# Nanobody variants against a thioesterase family protein

The starting design is a 116-residue nanobody (VHH) that lays its three binding loops (CDRs) and one framework face against a helix and neighbouring strand of the target, a thioesterase family protein from Pseudomonadota.

Starting design: QLQLVESGGGLVQAGGSLRLSCTASGSTYNMGWFRQGPGKEREFVAVIRGNGGDIYYVDSVKGRFTISRDNAKNTLYLQMNSLKSEDTAVYYCAADSSRDPYYFYWGKGTRVTVSS

Target: MSQDPNVTDLSRLTPGLRGSAEITVGEEQTAPRVGSGRVRVLATPVMINMMEAAALDAIEWLLPEGHQSLGTHLDVGHYAATPVGMRLRATAEVTSVDGRNVEFRVEAFDDRERIGDGTHRRVVVNVARFDMRIQRKLKG

Modelled complex:
């Protein structure tokens, strides 16, 4: 494989890399507190946040200096309720790497069962170039 | 605020060995080593994961370096064998925590010099 100096080297990112993240569900993680519903159970946005944290855990340590990943897509289901007091564990596994785009299978579990799953995509960016793009947007 | 302190750096002849240590002031999740050689950007060396202890190395150190941790002592180790001149660098300990997975904590670094 050619090492083009203008191409970000992501050779350490390979399918099968796994990550995880955990939190105990408290009042701050419930649907009423985050604004996503009125039933006092784990909020879907919080489950999704933990899935993204698991994806970060899977790859961020392996990125080249000056690079970070950003989430670009989520397609997930949340199909079981989790009460306050239970543990939420999210997992992510890299399923493909295409250029700077990384795809993941994500899952979430409480103490009893799997509560959600789906797919997530992230893009690896050079932070300096990304910041320049943001500055151009701010100039309007 | 999590603090990381590295030790064990020094001068060693090519082919020799060194063991680096890093003590954390509190609980960590993932822990790893990075290094920055003279005039180079900092690069990944190795990580030992919190999610069951999975270990990853950069290809240039596989078979020569071994990362390990002692959770009872909050201490990370890097055993470096068969050292080469290109291993000369400042070695930095890094860690995150499960409570704040978006933030890396860094040590001050320990210098390793490999003479030919």
């Amino acid at each position: 494989m050619s090492q083009d100096p203008n191409v970000t080297d992501l050779s350490r990112l390979t399918p099968g890399l796994r990550g995880s993240a955990e939190i105990t569900v408290g009042e701050e993680q419930t649907a009423p507190r985050v604004g996503s519903g009125r039933v006092r159970v784990l909020a879907t946005p919080v489950m999704i946040n933990m899935m993204e944290a698991a994806a970060l855990d899977a790859i961020e340590w392996l990125l080249p200096e000056g690079h970070q990943s950003l989430g670009t897509h989520l397609d997930v289901g949340h199909y079981a309720a989790t009460p306050v007091g239970m543990r939420l564990r999210a997992t992510a596994e890299v399923t493909s790497v295409d250029g700077r785009n990384v795809e993941f299978r994500v899952e979430a579990f409480d103490d009893r069962e799997r509560i959600g799953d789906g797919t997530h995509r992230r893009v690896v960016v050079n932070v300096a170039r990304f910041d320049m793009r943001i500055q151009r947007k701010l100039k309007g | 605020q999590l603090q990381l302190v590295e030790s064990g750096g020094g001068l060693v002849q090519a082919g020799g060995s060194l063991r680096l240590s890093c003590t954390a002031s509190g609980s960590t999740y993932n822990m790893g080593w990075f290094r920055q050689g003279p005039g180079k950007e900092r690069e990944f060396v190795a990580v030992i994961r919190g999610n069951g202890g999975d270990i990853y190395y950069v290809d240039s150190v596989k078979g020569r370096f071994t990362i390990s941790r002692d959770n009872a002592k909050n201490t990370l180790y890097l055993q470096m064998n068969s050292l080469k001149s290109e291993d000369t660098a400042v070695y930095y300990c890094a860690a995150d925590s499960s409570r704040d997975p978006y933030y890396f904590y860094w040590g001050k670094g320990t210098r390793v010099t490999v003479s030919s």

Numbering is sequential along each chain and follows no antibody scheme. All structures and binding outcomes here are computed predictions, with no measurements behind them.

The binder's N30, F34, V47, A94 and F104 surround target W61, and its D96 hydrogen bonds to that tryptophan. Binder N30 and R49 engage target D57, while Y102 lies against A53 and L56 on the same target helix. Farther out, binder Y29, Y56, F44 and R42 meet target S20, L17, L62 and E65, respectively. Each variant is built on the best design so far, called the working design, and compared with it.

## 1. N30Y/M31K/F104I

Following N30Y/M31K/F104I, the complex shows impaired predicted binding. In the starting design, N30 in CDR1 hydrogen bonds to target D57 and joins binder F104 against target W61, which M31 only grazes. The variant cannot be placed reliably, so crowding by the larger tyrosine is just one possible cause.

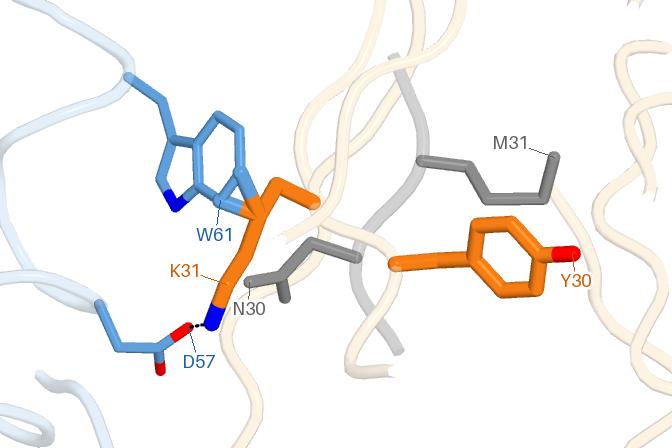
N30Y/M31K near target D57 and W61, with old side chains gray, new ones orange and target residues blue. These views use one predicted model apiece and draw its polar contacts as dashes; the text goes by what most predictions agree on, which may be fewer bonds.

## 2. R49K/F104L

Set against the working design, the R49K/F104L variant is predicted to bind tighter. In CDR2, lysine keeps the salt bridge and backbone hydrogen bond with target D57 but gives up arginine's bond to the target R18 backbone. Leucine takes over phenylalanine's contact with target W61. These similar contacts do not explain the gain. Both replacements are carried forward.

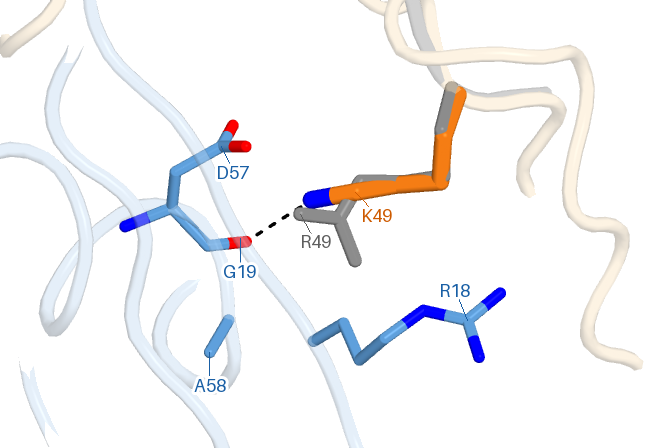
R49K with target R18, G19, D57 and A58.

## 3. D96E/Y102L

Calculations indicate that D96E/Y102L disfavors complex formation. In CDR3, glutamate keeps the hydrogen bond to target W61 and adds packing there, but its negative charge remains close to target D57. Leucine loses tyrosine's contacts with target A53 and L56. Either replacement could be responsible, and neither is kept.

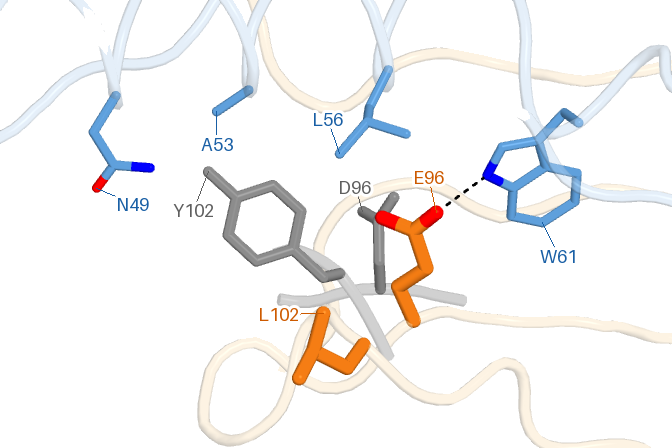
D96E/Y102L with target N49, A53, L56 and W61.

## 4. M31I/A95S

Introduced into the working design, M31I/A95S produces a predicted loss in binding. Both positions only brush target W61 before and after, so the contacts offer no explanation. The branched isoleucine or polar serine may alter how the nanobody supports its own loops.

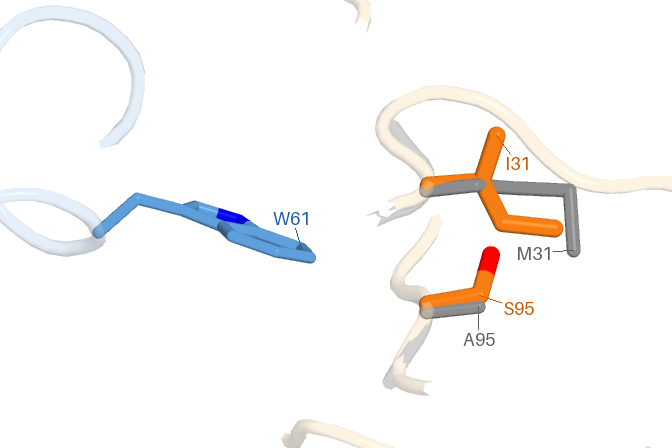
M31I/A95S beside target W61.

## 5. G32R/A95L

With G32R/A95L, the modelled complex shows impaired binding. Binder G32 and A95 are small residues at the fringe of target W61. The variant has no dependable bound structure, but arginine and leucine plausibly need more room than these positions offer.

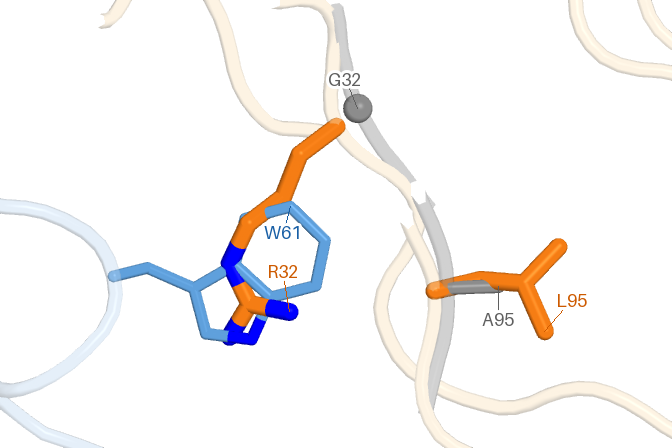
G32R/A95L near target W61, with the variant overlaid on the earlier design's pose.

## 6. A94Y/L104Y

The A94Y/L104Y variant is predicted to bind far more weakly than the working design. Binder A94 and L104 both give target W61 a nonpolar surface to rest on. Two tyrosines add bulk and polar hydroxyls that may spoil this fit, though their contacts cannot be established.

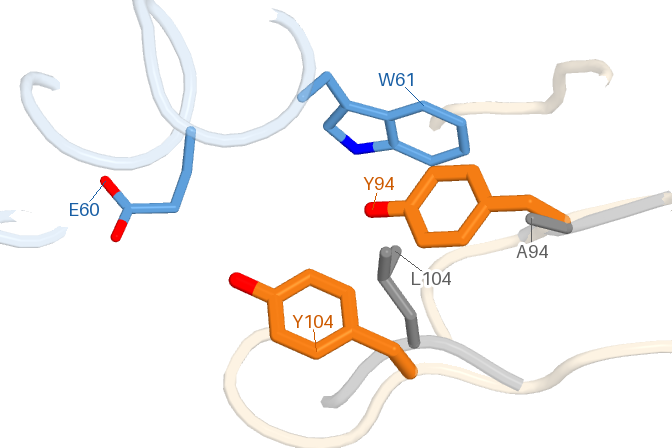
A94Y/L104Y near target E60 and W61, superimposed on the earlier design's pose.

## 7. K49R/D54T/D96G

Calculations indicate that K49R/D54T/D96G strongly disfavors complex formation, and they yield no trustworthy pose. The replacements remove the side chains behind D54's salt bridge to target R18 and D96's hydrogen bond to target W61. Arginine at 49 already pairs with target D57 in the starting design, so the other two changes are likelier sources of so large a drop.

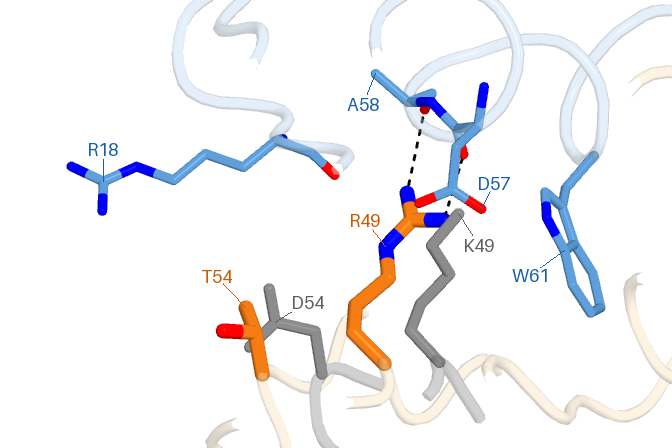
K49R/D54T with target R18, D57, A58 and W61.

## 8. N30H/N51S

In the working design, N30H/N51S produces a large predicted loss in binding. Beforehand, binder N30 contacts both D57 and W61 on the target, whereas N51 scarcely reaches target S20. That makes histidine at the more engaged position a plausible cause, although the variant's placement is uncertain.

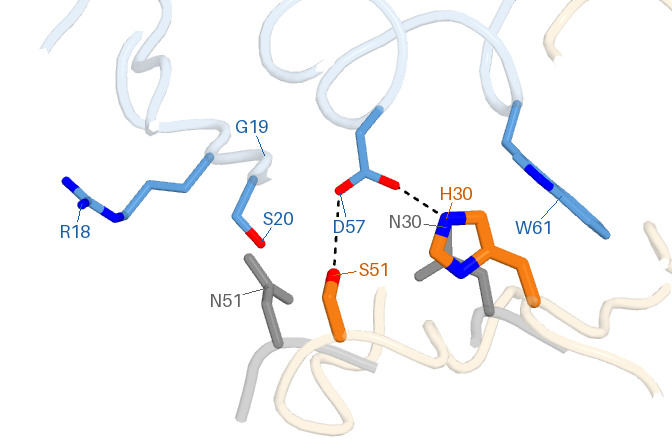
N30H/N51S with target R18, S20, D57 and W61.

## 9. Y56W/A94S/D96N

Following Y56W/A94S/D96N, predicted binding is severely impaired. Tryptophan enlarges the ring that lies against target L17, serine adds polarity beside target W61, and asparagine neutralizes that tryptophan's hydrogen-bond partner. No reliable pose emerges, and any relief of repulsion from target D57 appears insufficient to offset the costs.

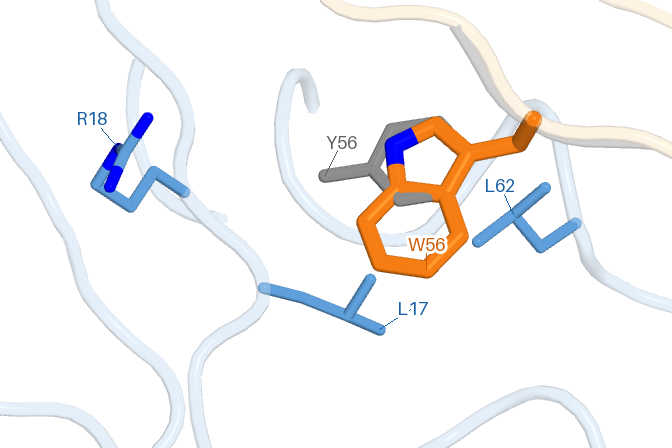
Y56W near target L17, R18 and L62, overlaid on the earlier design's pose.

## 10. Y56W/A94L

Compared with the working design, the Y56W/A94L variant is expected to bind much more weakly. Both replacements enlarge residues that already touch the target, Y56 at target L17 and A94 at target W61. The new contacts are unresolved, but the result suggests that fit matters more here than added hydrophobic surface.

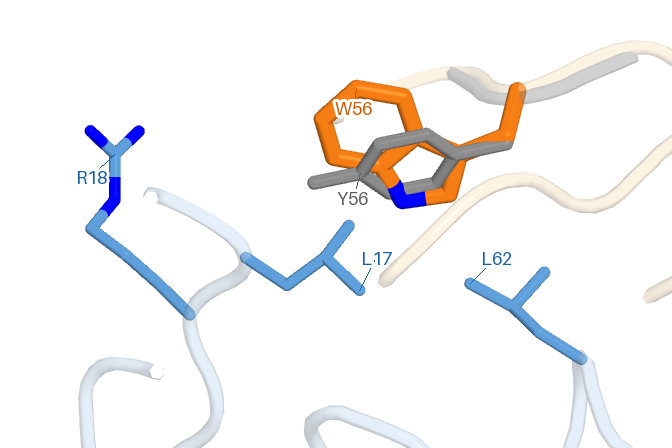
Y56W placed on the earlier design's pose, with target L17, R18 and L62.

## 11. N51S/D100R/Y102G

Calculations indicate that N51S/D100R/Y102G strongly favors complex formation. Serine forms a hydrogen bond to target S20, which asparagine hardly reaches. Position 100 has no lasting target contact either way, and glycine trades tyrosine's packing against target A53 and L56 for a light touch on E60 and W61.

Elsewhere, binder Y29 gains packing and a hydrogen bond with target D57, and binder S98 bonds backbone to backbone with target E22. Glycine may let CDR3 settle against the target strand, but no replacement can be credited alone. All three enter the working design.

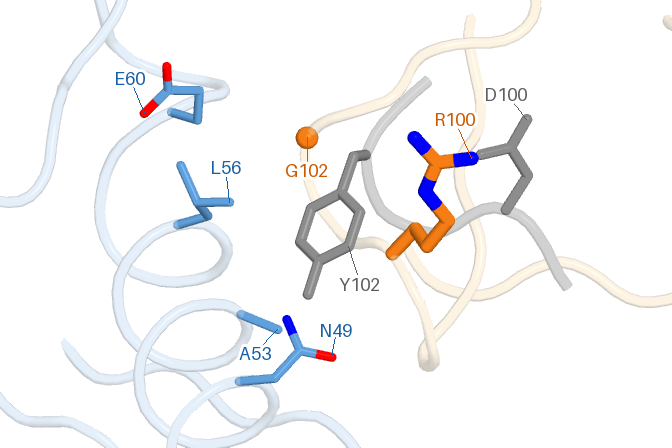
D100R/Y102G with target N49, A53, L56 and E60.

## 12. D96Y/S98H

Introduced into the new working design, D96Y/S98H produces a large loss in computed binding. Tyrosine lies against target D57 and W61 but lacks aspartate's hydrogen bond to W61. Histidine touches target E22 without the backbone bond. The binder shifts, and its Y29 loses target D57 and a bond to S20. New contacts, including Y29 against target A21, apparently do not compensate.

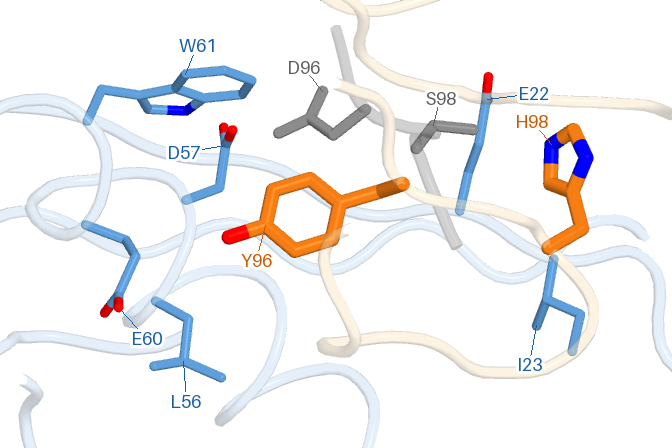
D96Y/S98H with target E22, I23, D57 and W61.

## 13. A94E/D96R

After A94E/D96R, the complex shows greatly impaired predicted binding. Arginine could in principle pair with target D57, but it replaces a hydrogen-bond acceptor for target W61, while glutamate puts a charge where alanine meets that ring. Either could be costly, and there is no credible pose to distinguish them.

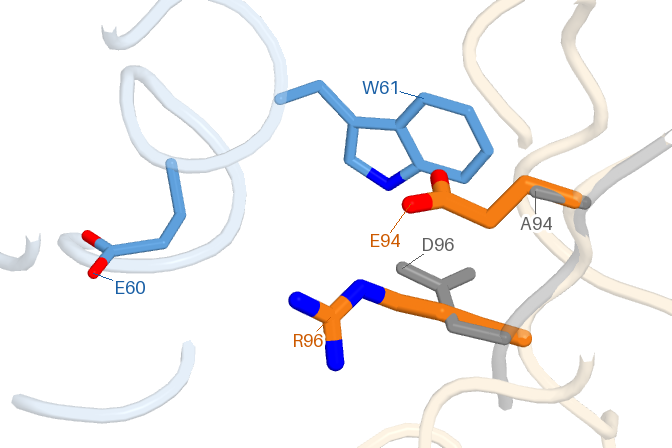
A94E/D96R near target E60 and W61, superimposed on the earlier design's pose.

## 14. Y29N/A94M

The Y29N/A94M variant is predicted to bind more weakly than the working design. Asparagine keeps a hydrogen bond to target D57 but loses tyrosine's packing there and its bonds to target S20. Methionine only skims target W61. The binder shifts, with F44 and Y56 moving onto W61 as N30 and F34 leave it, suggesting a poorer fit around the ring.

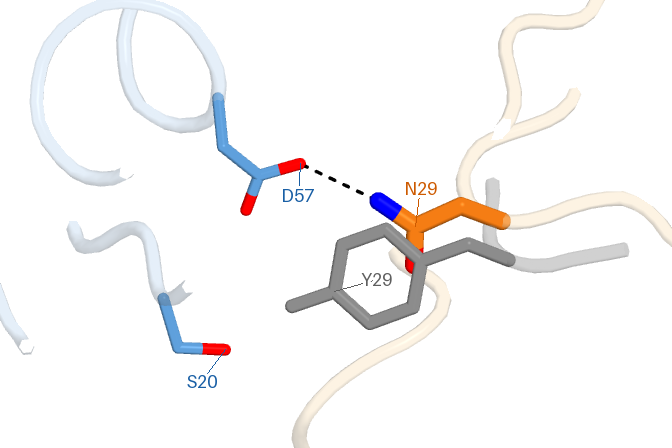
Y29N with target S20 and D57.

## 15. V47M/K49E/Y56M

Calculations indicate that V47M/K49E/Y56M strongly disfavors complex formation. K49E reverses the charge that pairs with target D57, probably turning attraction into repulsion. Flexible methionines also replace the valine against target W61 and the tyrosine against target L17 and L62. The bound arrangement is uncertain, as is each replacement's share.

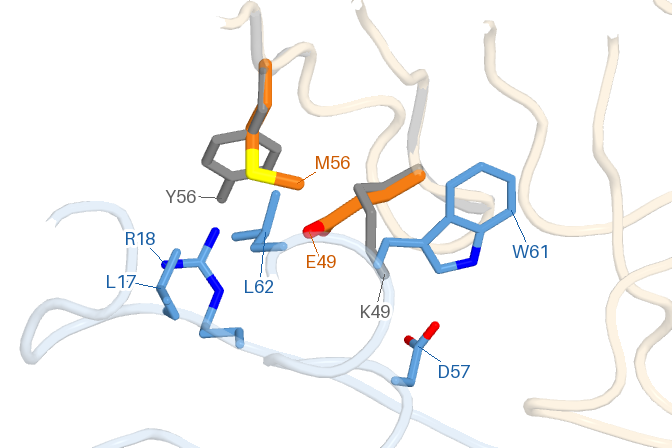
K49E/Y56M near target L17, D57, W61 and L62, overlaid on the earlier design's pose.

## 16. Y29F/N30P

Added to the working design, Y29F/N30P produces a steep predicted loss in binding. Binder Y29 hydrogen bonds to target S20 and D57, and binder N30 also bonds to D57. Phenylalanine lacks the hydroxyl, while proline cannot donate a hydrogen bond and restricts the backbone. Disruption of this CDR1 network is a reasonable inference, though no dependable pose confirms it.

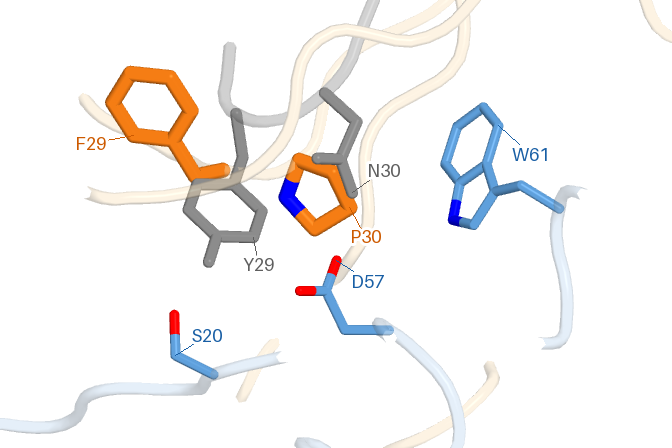
Y29F/N30P with target S20, D57 and W61.

## 17. V47I/D96F

Following V47I/D96F, modelled binding is greatly impaired. Isoleucine preserves valine's contact with target W61. Phenylalanine rests against target L56, D57 and W61 and removes the like-charge pairing, but also the hydrogen bond to W61. The binder moves, separating its Y29 from target D57 and its Y56 from target L17. These losses seem to outweigh the added packing.

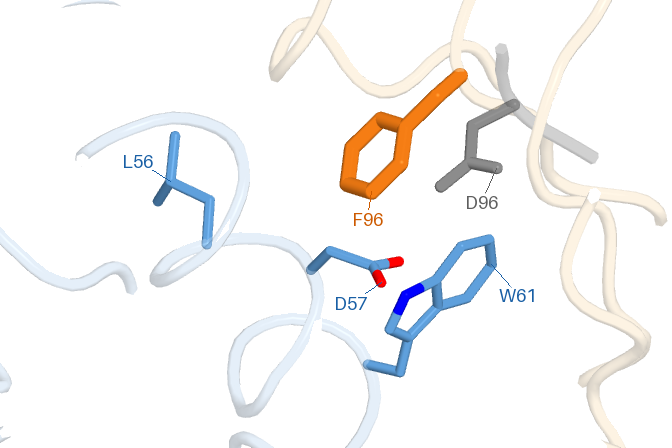
D96F with target L56, D57 and W61.

## 18. R99E/P101R/G102Y

Against the working design, the R99E/P101R/G102Y variant is predicted to bind far more weakly. Glutamate loses arginine's contact with target I23. At 101, proline's packing against target A21, A53 and D57 gives way to a salt bridge with D57 and a bond to the S20 backbone. The restored tyrosine touches target L56. Binder Y29 meanwhile loses target D57 and a bond to S20, perhaps because R101 competes for them.

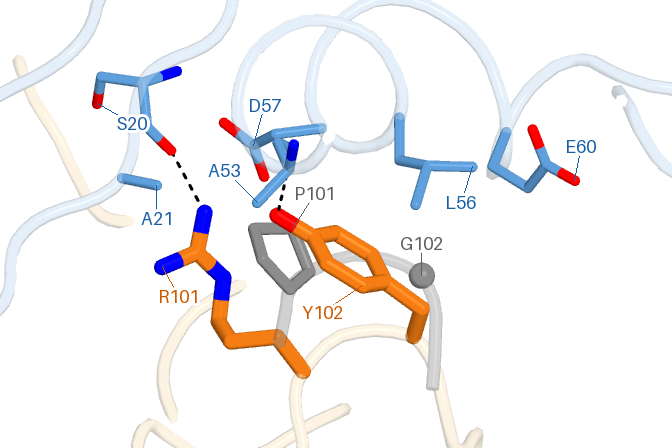
P101R/G102Y with target S20, A21, A53, L56 and D57.

## The final design

The best design in the series is variant 11, which carries R49K/N51S/D100R/Y102G/F104L relative to the start. It is predicted to bind far better than the starting design, and its interface is modelled with confidence.

Final design: QLQLVESGGGLVQAGGSLRLSCTASGSTYNMGWFRQGPGKEREFVAVIKGSGGDIYYVDSVKGRFTISRDNAKNTLYLQMNSLKSEDTAVYYCAADSSRRPGYLYWGKGTRVTVSS

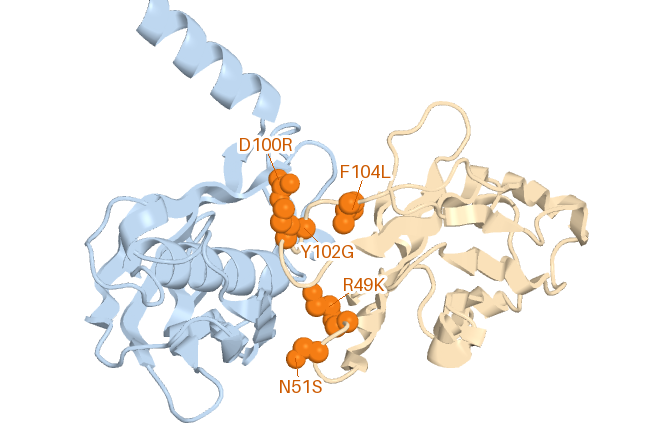
The whole final complex, with the target pale blue, the binder pale orange and side chains that differ from the start as orange spheres.

## What this target wants from a binder

The predictions favor a close-fitting, mostly nonpolar pocket for target W61, formed by binder F34, V47, L104 and a small A94, with N30 and D96 as polar members. Aspartate remains the preferred residue at 96 despite lying near target D57, possibly because its short side chain suits the hydrogen bond to W61.

Around target D57, they favor hydrogen-bond donors at binder Y29 and N30 and a positive charge at K49. Along the target strand, the hydroxyl-bearing binder residues Y29 and S51 engage target S20, the S98 backbone pairs with target E22, and R99 rests on target I23. The favored CDR3 has P101 between strand and helix, followed by glycine. At the edges, the binder's aromatic F44 and Y56 cover target R12, L17 and L62, and its R42 pairs with target E65.

Because every variant combines replacements, preferences at single positions are inferences. On that basis, the predictions argue against larger or polar residues at binder position 94, aromatic residues at 96, a negative charge at 49, tryptophan at 56, and changes that pull Y29 or N30 away from target D57, even when they add contacts elsewhere.